# Editing a minibinder against archaeal IF-2 subunit alpha

Target sequence: MELQKDGSSLELSLKAVSEERRRETLQAWKNEGRAAQLLRVLGEKIGWDEAEIKHTQEEMIDAFGNLYGAFEDAALNEKALEEAGFEGDWIAKFNEIAVENIIPPFVEIRARFEISVIVEQGIEVIRKALSSAEELTDEEADVKVECFYDGAPFYRIEIRAPDYQVGEATWDEVNNRVIGAVEDSGGSASSERF

Starting binder, 80 residues: SLESEAEAQELLELFKQAIEDGDDEAMDDVFIDMFDFAVENSFEVIEEARDILLEAMENGNDSEEVQGLYFAAEPILANQ

Folding the sequences together gives this model.
Amino acid sequence: MELQKDGSSLELSLKAVSEERRRETLQAWKNEGRAAQLLRVLGEKIGWDEAEIKHTQEEMIDAFGNLYGAFEDAALNEKALEEAGFEGDWIAKFNEIAVENIIPPFVEIRARFEISVIVEQGIEVIRKALSSAEELTDEEADVKVECFYDGAPFYRIEIRAPDYQVGEATWDEVNNRVIGAVEDSGGSASSERF
Amino acid sequence: SLESEAEAQELLELFKQAIEDGDDEAMDDVFIDMFDFAVENSFEVIEEARDILLEAMENGNDSEEVQGLYFAAEPILANQ
């Protein structure tokens, strides 16, 4: 979580972030090109001419920010296009293509815990509780659990998961571990997702 | 300019080598350099890069990275 603040450590961090942004930009271009190809294939299948395909692409970019974003939203919410004002029988096929061809985005769950431990060494109790939640991180399953200090008595937990089912299951276990560990030590904890 | 055309050719040779080596990181780095060059000069270098990627795929290269860069090149060229 915390980075050491000396000149060389900070310089390496900025360089790493800059290189990550370069790769993220290129990945965004790759994704957008893939999305354009998928829309072109769909449009040809349903009989759109080039002008109709281009117009629809421009409308989706306007509504969702980029074309890949339209496919991502449709993969997560079958009503995404209709809610954005699109109509037509082709939407069902668009949604099907989105589910089949778009790598699902990570879902994020964020929660704030209010934790109070009235014993000497209460910070250690809190640290162990939050550490036990972070142990749920599983790189092979694409699950990451991170804990952050927002200022006593508030602590933030962020979960990234490959889909909502895994995310909700991870959240249930995080919540149970943190509240259980704190209450077993005589403290109190509550959580709120935001 | 003869100097900028020489630079474009050097970038394209580096790109071909990265593809031959299967070096995904080098492919990305050279592609970004070609894009930076194209912004200052001409997008013909990106057109040639796309042709190189397509040829590689047609010759049986099924690298996920090669396909991804091909898809990146097409919207770049369409929007210039």

The target is translation initiation factor IF-2 subunit alpha from a Candidatus Poseidoniales archaeon, possibly a single domain of it. The site is helical, with basic R22, R23, K30 and R34, hydrophobic L26 and W29, and E32, G33 and Q37. The binder faces it with helices 2 and 4.

Every structure and outcome here is a model's prediction, and none is a laboratory measurement. Target residues are always marked as such; the rest belong to the binder.

## Step 1: G68→Q, A72→L, P75→F

Together, G68→Q, A72→L and P75→F on helix 4 are predicted to be neutral. Q68 rests against target K30, which glycine only grazed. L72 keeps alanine's contacts with target W29 and K30, and F75 extends from target G33 to target E32 and A36. However, the pose shifts: F31 and L69 leave target L26, and F71 leaves target G33. Gains and losses may cancel, and the starting design remains the current lead.

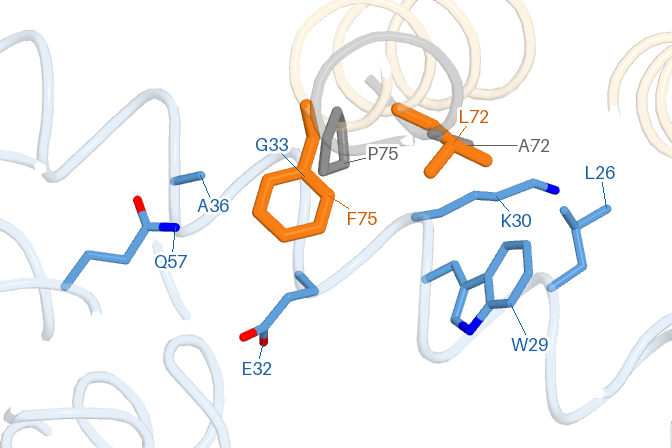
P75→F and A72→L near target W29, K30, E32 and G33, with old side chains gray, new ones orange and target residues blue. Here and below, any dashes link polar atoms that lie close in one sampled model; only those that persist from model to model count as bonds in the text.

## Step 2: L69→A, F71→Q

With L69→A and F71→Q, predicted affinity is about unchanged. Leucine lay against target L26 and K30, while A69 only brushes the lysine. Q71 retains target G33 and R34 but lets go of target Q37. N79 gains target W29 as F35 loses it, and the E65 salt bridge to target K30 disappears. The contacts do not explain why this costs so little. Neither edit is kept.

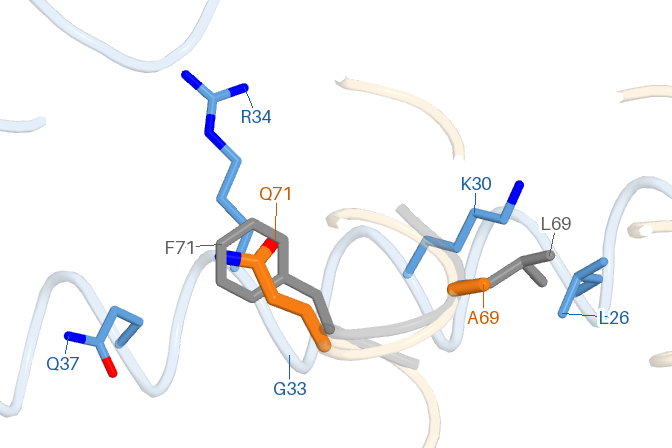
F71→Q and L69→A beside target L26, K30, G33, R34 and Q37.

## Step 3: D33→S, A72→Y

D33→S with A72→Y is predicted to destabilize the complex severely. The model can no longer place the binder reliably. D33, on helix 2, only skimmed target R22, whereas A72 sat against target W29 and K30. Crowding by the tyrosine ring is plausible, though the edits are not separated. Both are dropped.

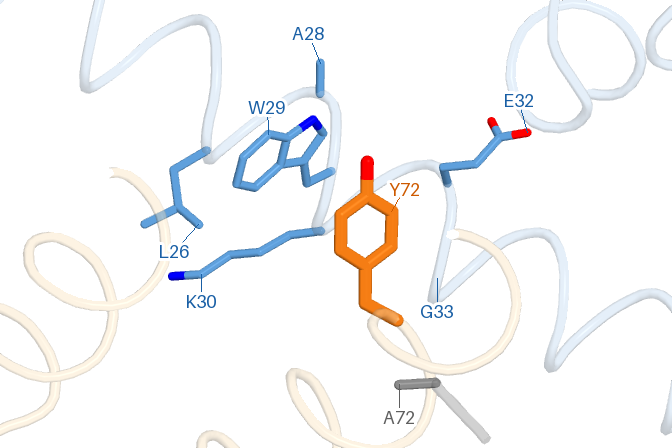
A72→Y among target L26, W29, K30 and G33.

## Step 4: E25→D, I32→L

The variant with E25→D and I32→L, both on helix 2, outperforms the start in silico. D25 keeps the salt bridge to target R23 with a shorter side chain, and L32 meets target R22 and L26 as isoleucine did. With the partners unchanged, the gain may come from finer fit or from leucine's greater preference for helices. Neither edit can be credited alone, and the pair becomes the current lead.

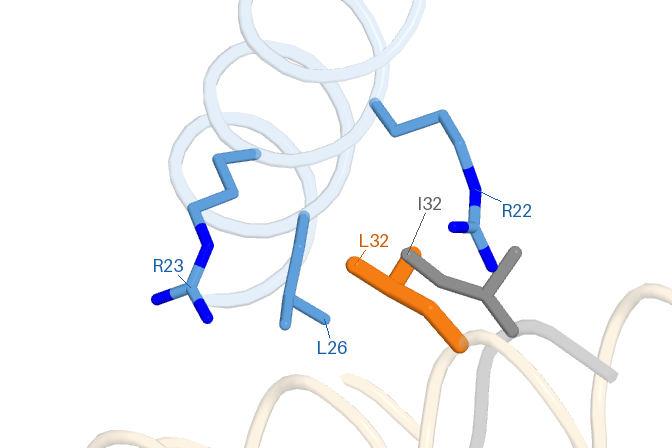
I32→L next to target R22, R23 and L26.

## Step 5: D25→W, D28→Q, F71→S

By the model, D25→W, D28→Q and F71→S leave the binder about as likely to bind. W25 lies against target R23 in place of a salt bridge. Q28 stays on target L26 but trades salt bridges with target R23 and K30 for a hydrogen bond to the arginine. S71 retains only target G33, and P75 picks up target W29. New packing may offset the lost charge pairs. The current lead stands.

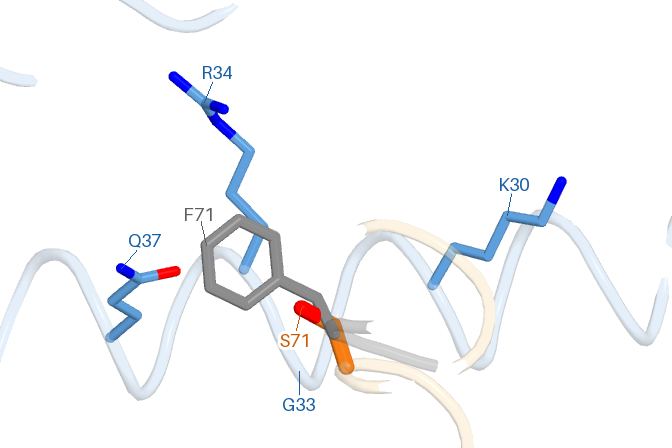
F71→S facing target K30, G33, R34 and Q37.

## Step 6: G68→F, L69→A

Predicted affinity decreases sharply with G68→F and L69→A. F68 reaches target K30 and R34, but A69 gives up leucine's hold on target L26 and K30. Since L69→A was tolerated in step 2, suspicion falls on the ring at 68 or on the combination. The edits are discarded.

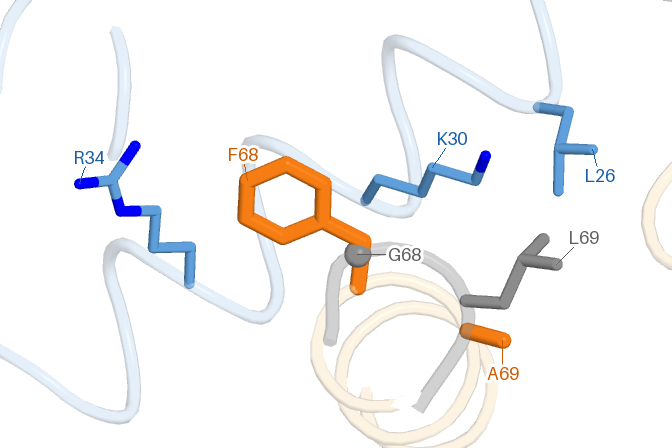
G68→F and L69→A opposite target L26, K30 and R34.

## Step 7: E10→S, L53→A, E65→N

The set E10→S, L53→A and E65→N is predicted to stabilize the complex. Positions 10 and 53, on helices 1 and 3, make no lasting contact with the target before or after. On helix 4, N65 hydrogen-bonds to target K30 where glutamate formed a salt bridge. Elsewhere, E74 pairs with target R40 and P75 meets target W29, which suggests that helix 4 seats better. No edit is isolated, and all three enter the current lead.

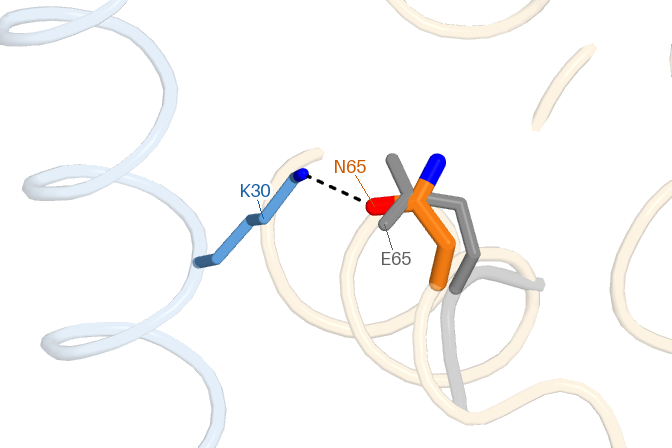
E65→N beside target K30.

## Step 8: D33→Q, A72→F

The pair D33→Q and A72→F is predicted to be strongly deleterious. No dependable binding arrangement emerges. Glutamine cannot keep the salt bridge D33 now makes with target R22, and phenylalanine puts a ring where alanine met target W29 and K30. As in step 3, either change could be responsible, and neither is retained.

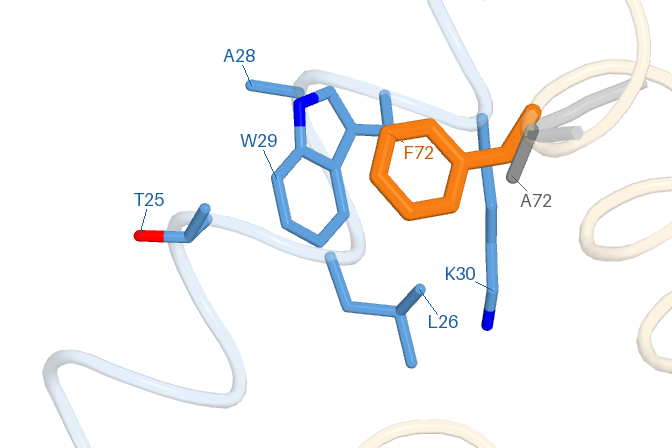
A72→F laid onto the earlier design's pose, near target L26, W29 and K30.

## Step 9: N65→D, E74→D, P75→D

N65→D, E74→D and P75→D perform on a par with the current lead in silico. D65 turns the hydrogen bond with target K30 into a salt bridge, while the shorter D74 loses target R40. D75 leaves target W29 and G33 and sits against target E32, a like charge. The new charge pair may balance these drawbacks. Nothing is carried forward.

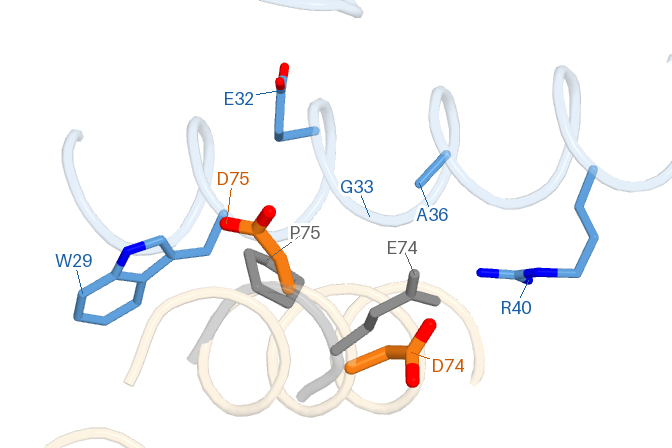
P75→D and E74→D near target W29, E32, G33 and R40.

## Step 10: L32→F

L32→F makes the design less likely to bind, by the model. The ring keeps target R22 but moves off target L26 toward target T25 and W29, and D36 loses its salt bridge with target R22. Phenylalanine appears to fit this spot less well than leucine, disturbing a nearby charge pair. L32 stays.

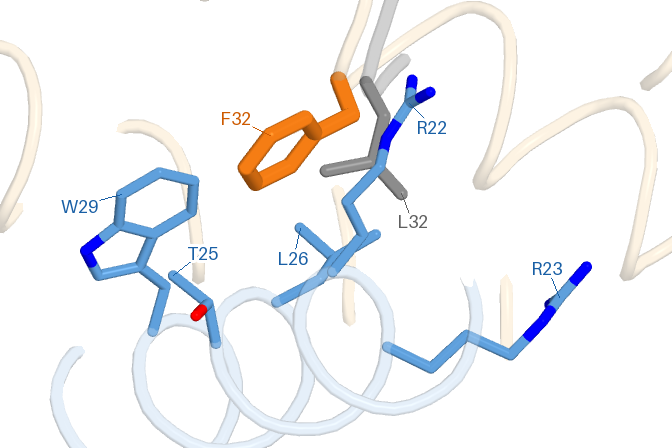
L32→F amid target R22, T25, L26 and W29.

## Step 11: E74→K

With E74→K, predicted affinity decreases. The salt bridge to target R40 gives way to a hydrogen bond with target Q37. D74 also lost that bridge in step 9 without a net penalty, so the likelier problem is a positive charge near a basic surface. E74 stays.

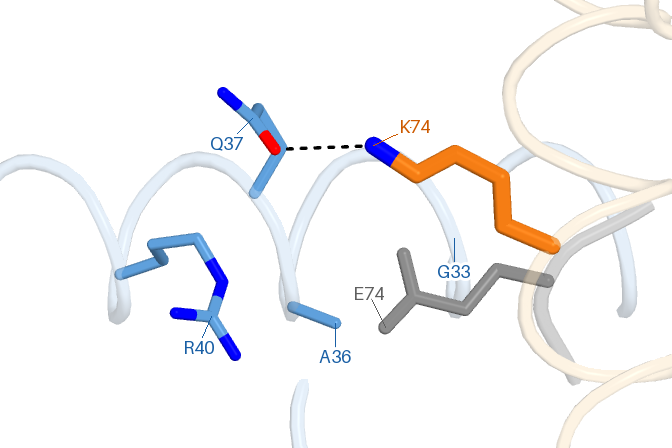
E74→K close to target Q37 and R40.

## Step 12: P75→Y

P75→Y is predicted to be beneficial. Proline touched target W29 and G33; tyrosine lies against target W29 and E32. The ring probably covers more surface, and removing proline may relax helix 4, apparently outweighing the loss of E74's bridge to target R40. F75 and D75 also removed proline without a net gain, though both came with other edits. Y75 joins the current lead.

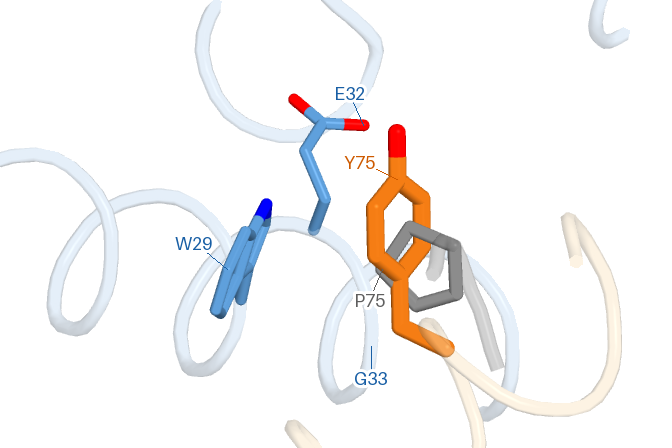
P75→Y alongside target W29, E32 and G33.

## Step 13: L32→A, F35→M

A design carrying L32→A and F35→M on helix 2 underperforms in silico. A32 loses target L26 and only grazes target L14 and R22. M35 keeps target W29 and adds target L12, but D25 loses a backbone hydrogen bond with target R23. A gap left by leucine is a plausible cause, though methionine may contribute. Both edits are set aside.

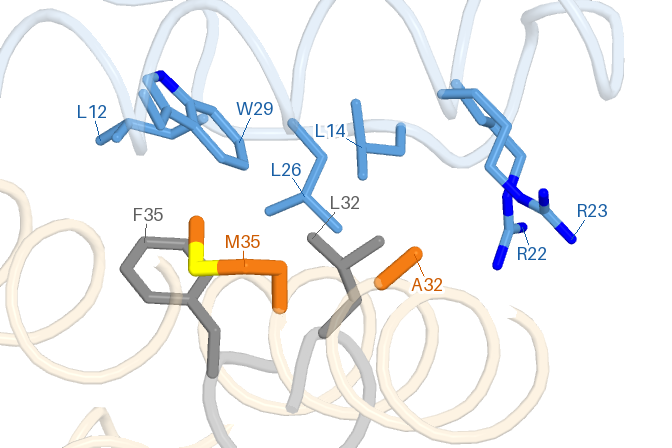
L32→A and F35→M near target L12, L14, R22, L26 and W29.

## Step 14: D28→I, L32→Y

After D28→I and L32→Y, the design is far less likely to bind, by the model. The prediction settles on no trustworthy pose. Isoleucine removes the charge that paired with target K30 beside target L26. Tyrosine brings a ring to leucine's place against target R22 and L26, where phenylalanine already fared poorly. Both may matter, and the current lead is unchanged.

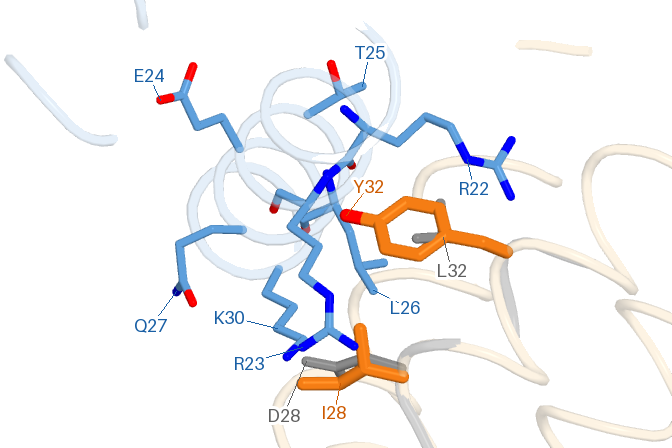
L32→Y and D28→I laid onto the earlier design's pose, near target R22, R23, L26 and K30.

## Step 15: L32→N, L69→I, F71→T

Combining L32→N, L69→I and F71→T is predicted to destabilize the complex greatly. Polar N32 keeps only target R22, and I69 just skims target K30, so both leave target L26. T71 preserves contact with target G33, R34 and Q37 and adds a hydrogen bond to the backbone of target K30. D25 again loses its backbone hydrogen bond with target R23. Uncovering target L26 from both helices is the likeliest cost. None is kept.

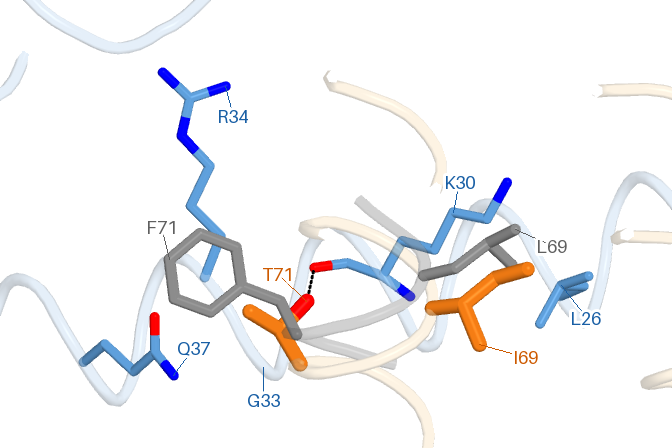
F71→T and L69→I facing target L26, K30, G33, R34 and Q37.

## Step 16: A72→Q

A72→Q drastically underperforms the current lead in silico. The model finds no convincing placement, and here a single edit is responsible. Alanine's snug position against target W29 and K30 seems unsuited to a long polar side chain. Rings may have met a similar lack of room, while leucine was accommodated in step 1 with a shifted pose. A72 stays.

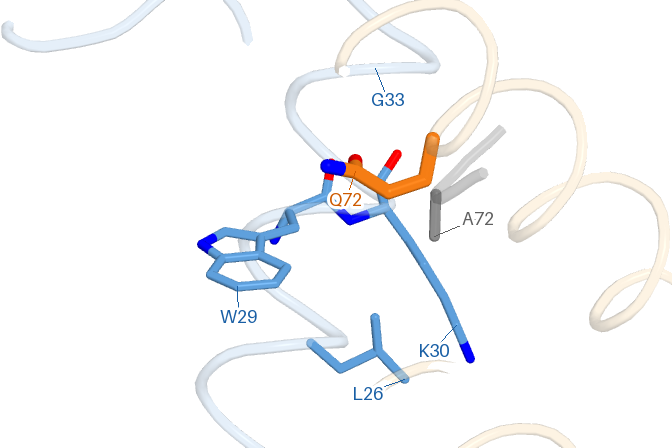
A72→Q against target L26, W29, K30 and G33.

## The resulting design

The best design overall comes from step 12 and carries E10→S, E25→D, I32→L, L53→A, E65→N and P75→Y. It far outperforms the start in silico, and the model is confident in its interface.

Final sequence: SLESEAEAQSLLELFKQAIEDGDDDAMDDVFLDMFDFAVENSFEVIEEARDIALEAMENGNDSENVQGLYFAAEYILANQ

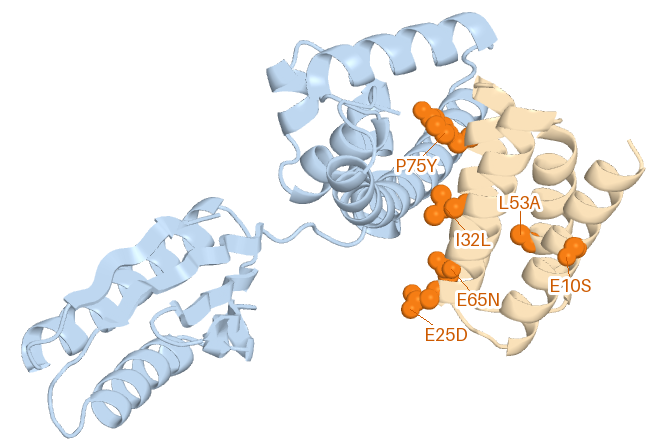
The whole final complex, with the target pale blue, the binder pale orange and side chains that differ from the start as orange spheres.

## What this target wants

The predictions favor hydrophobic cover over target L26, from F31, L32 and L69, and over target W29, from F35, A72, Y75 and I76. Position 32 does best with a mid-sized aliphatic side chain, 72 with alanine and 75 with tyrosine.

Around this core, the favored design answers the target's basic residues with acidic or polar groups. D25 and D29 pair with target R23, D33 and D36 with target R22, and D28 with target K30, while N65 and Q67 hydrogen-bond to target K30 and R34 respectively. Positions 25, 65 and 71 appear more forgiving, judging from combined edits.

The predictions argue against glutamine at 72, phenylalanine at 32 and lysine at 74. With less certainty, because other edits came along, they also disfavor rings at 68 or 72, alanine, asparagine or tyrosine at 32, and withdrawing both 32 and 69 from target L26.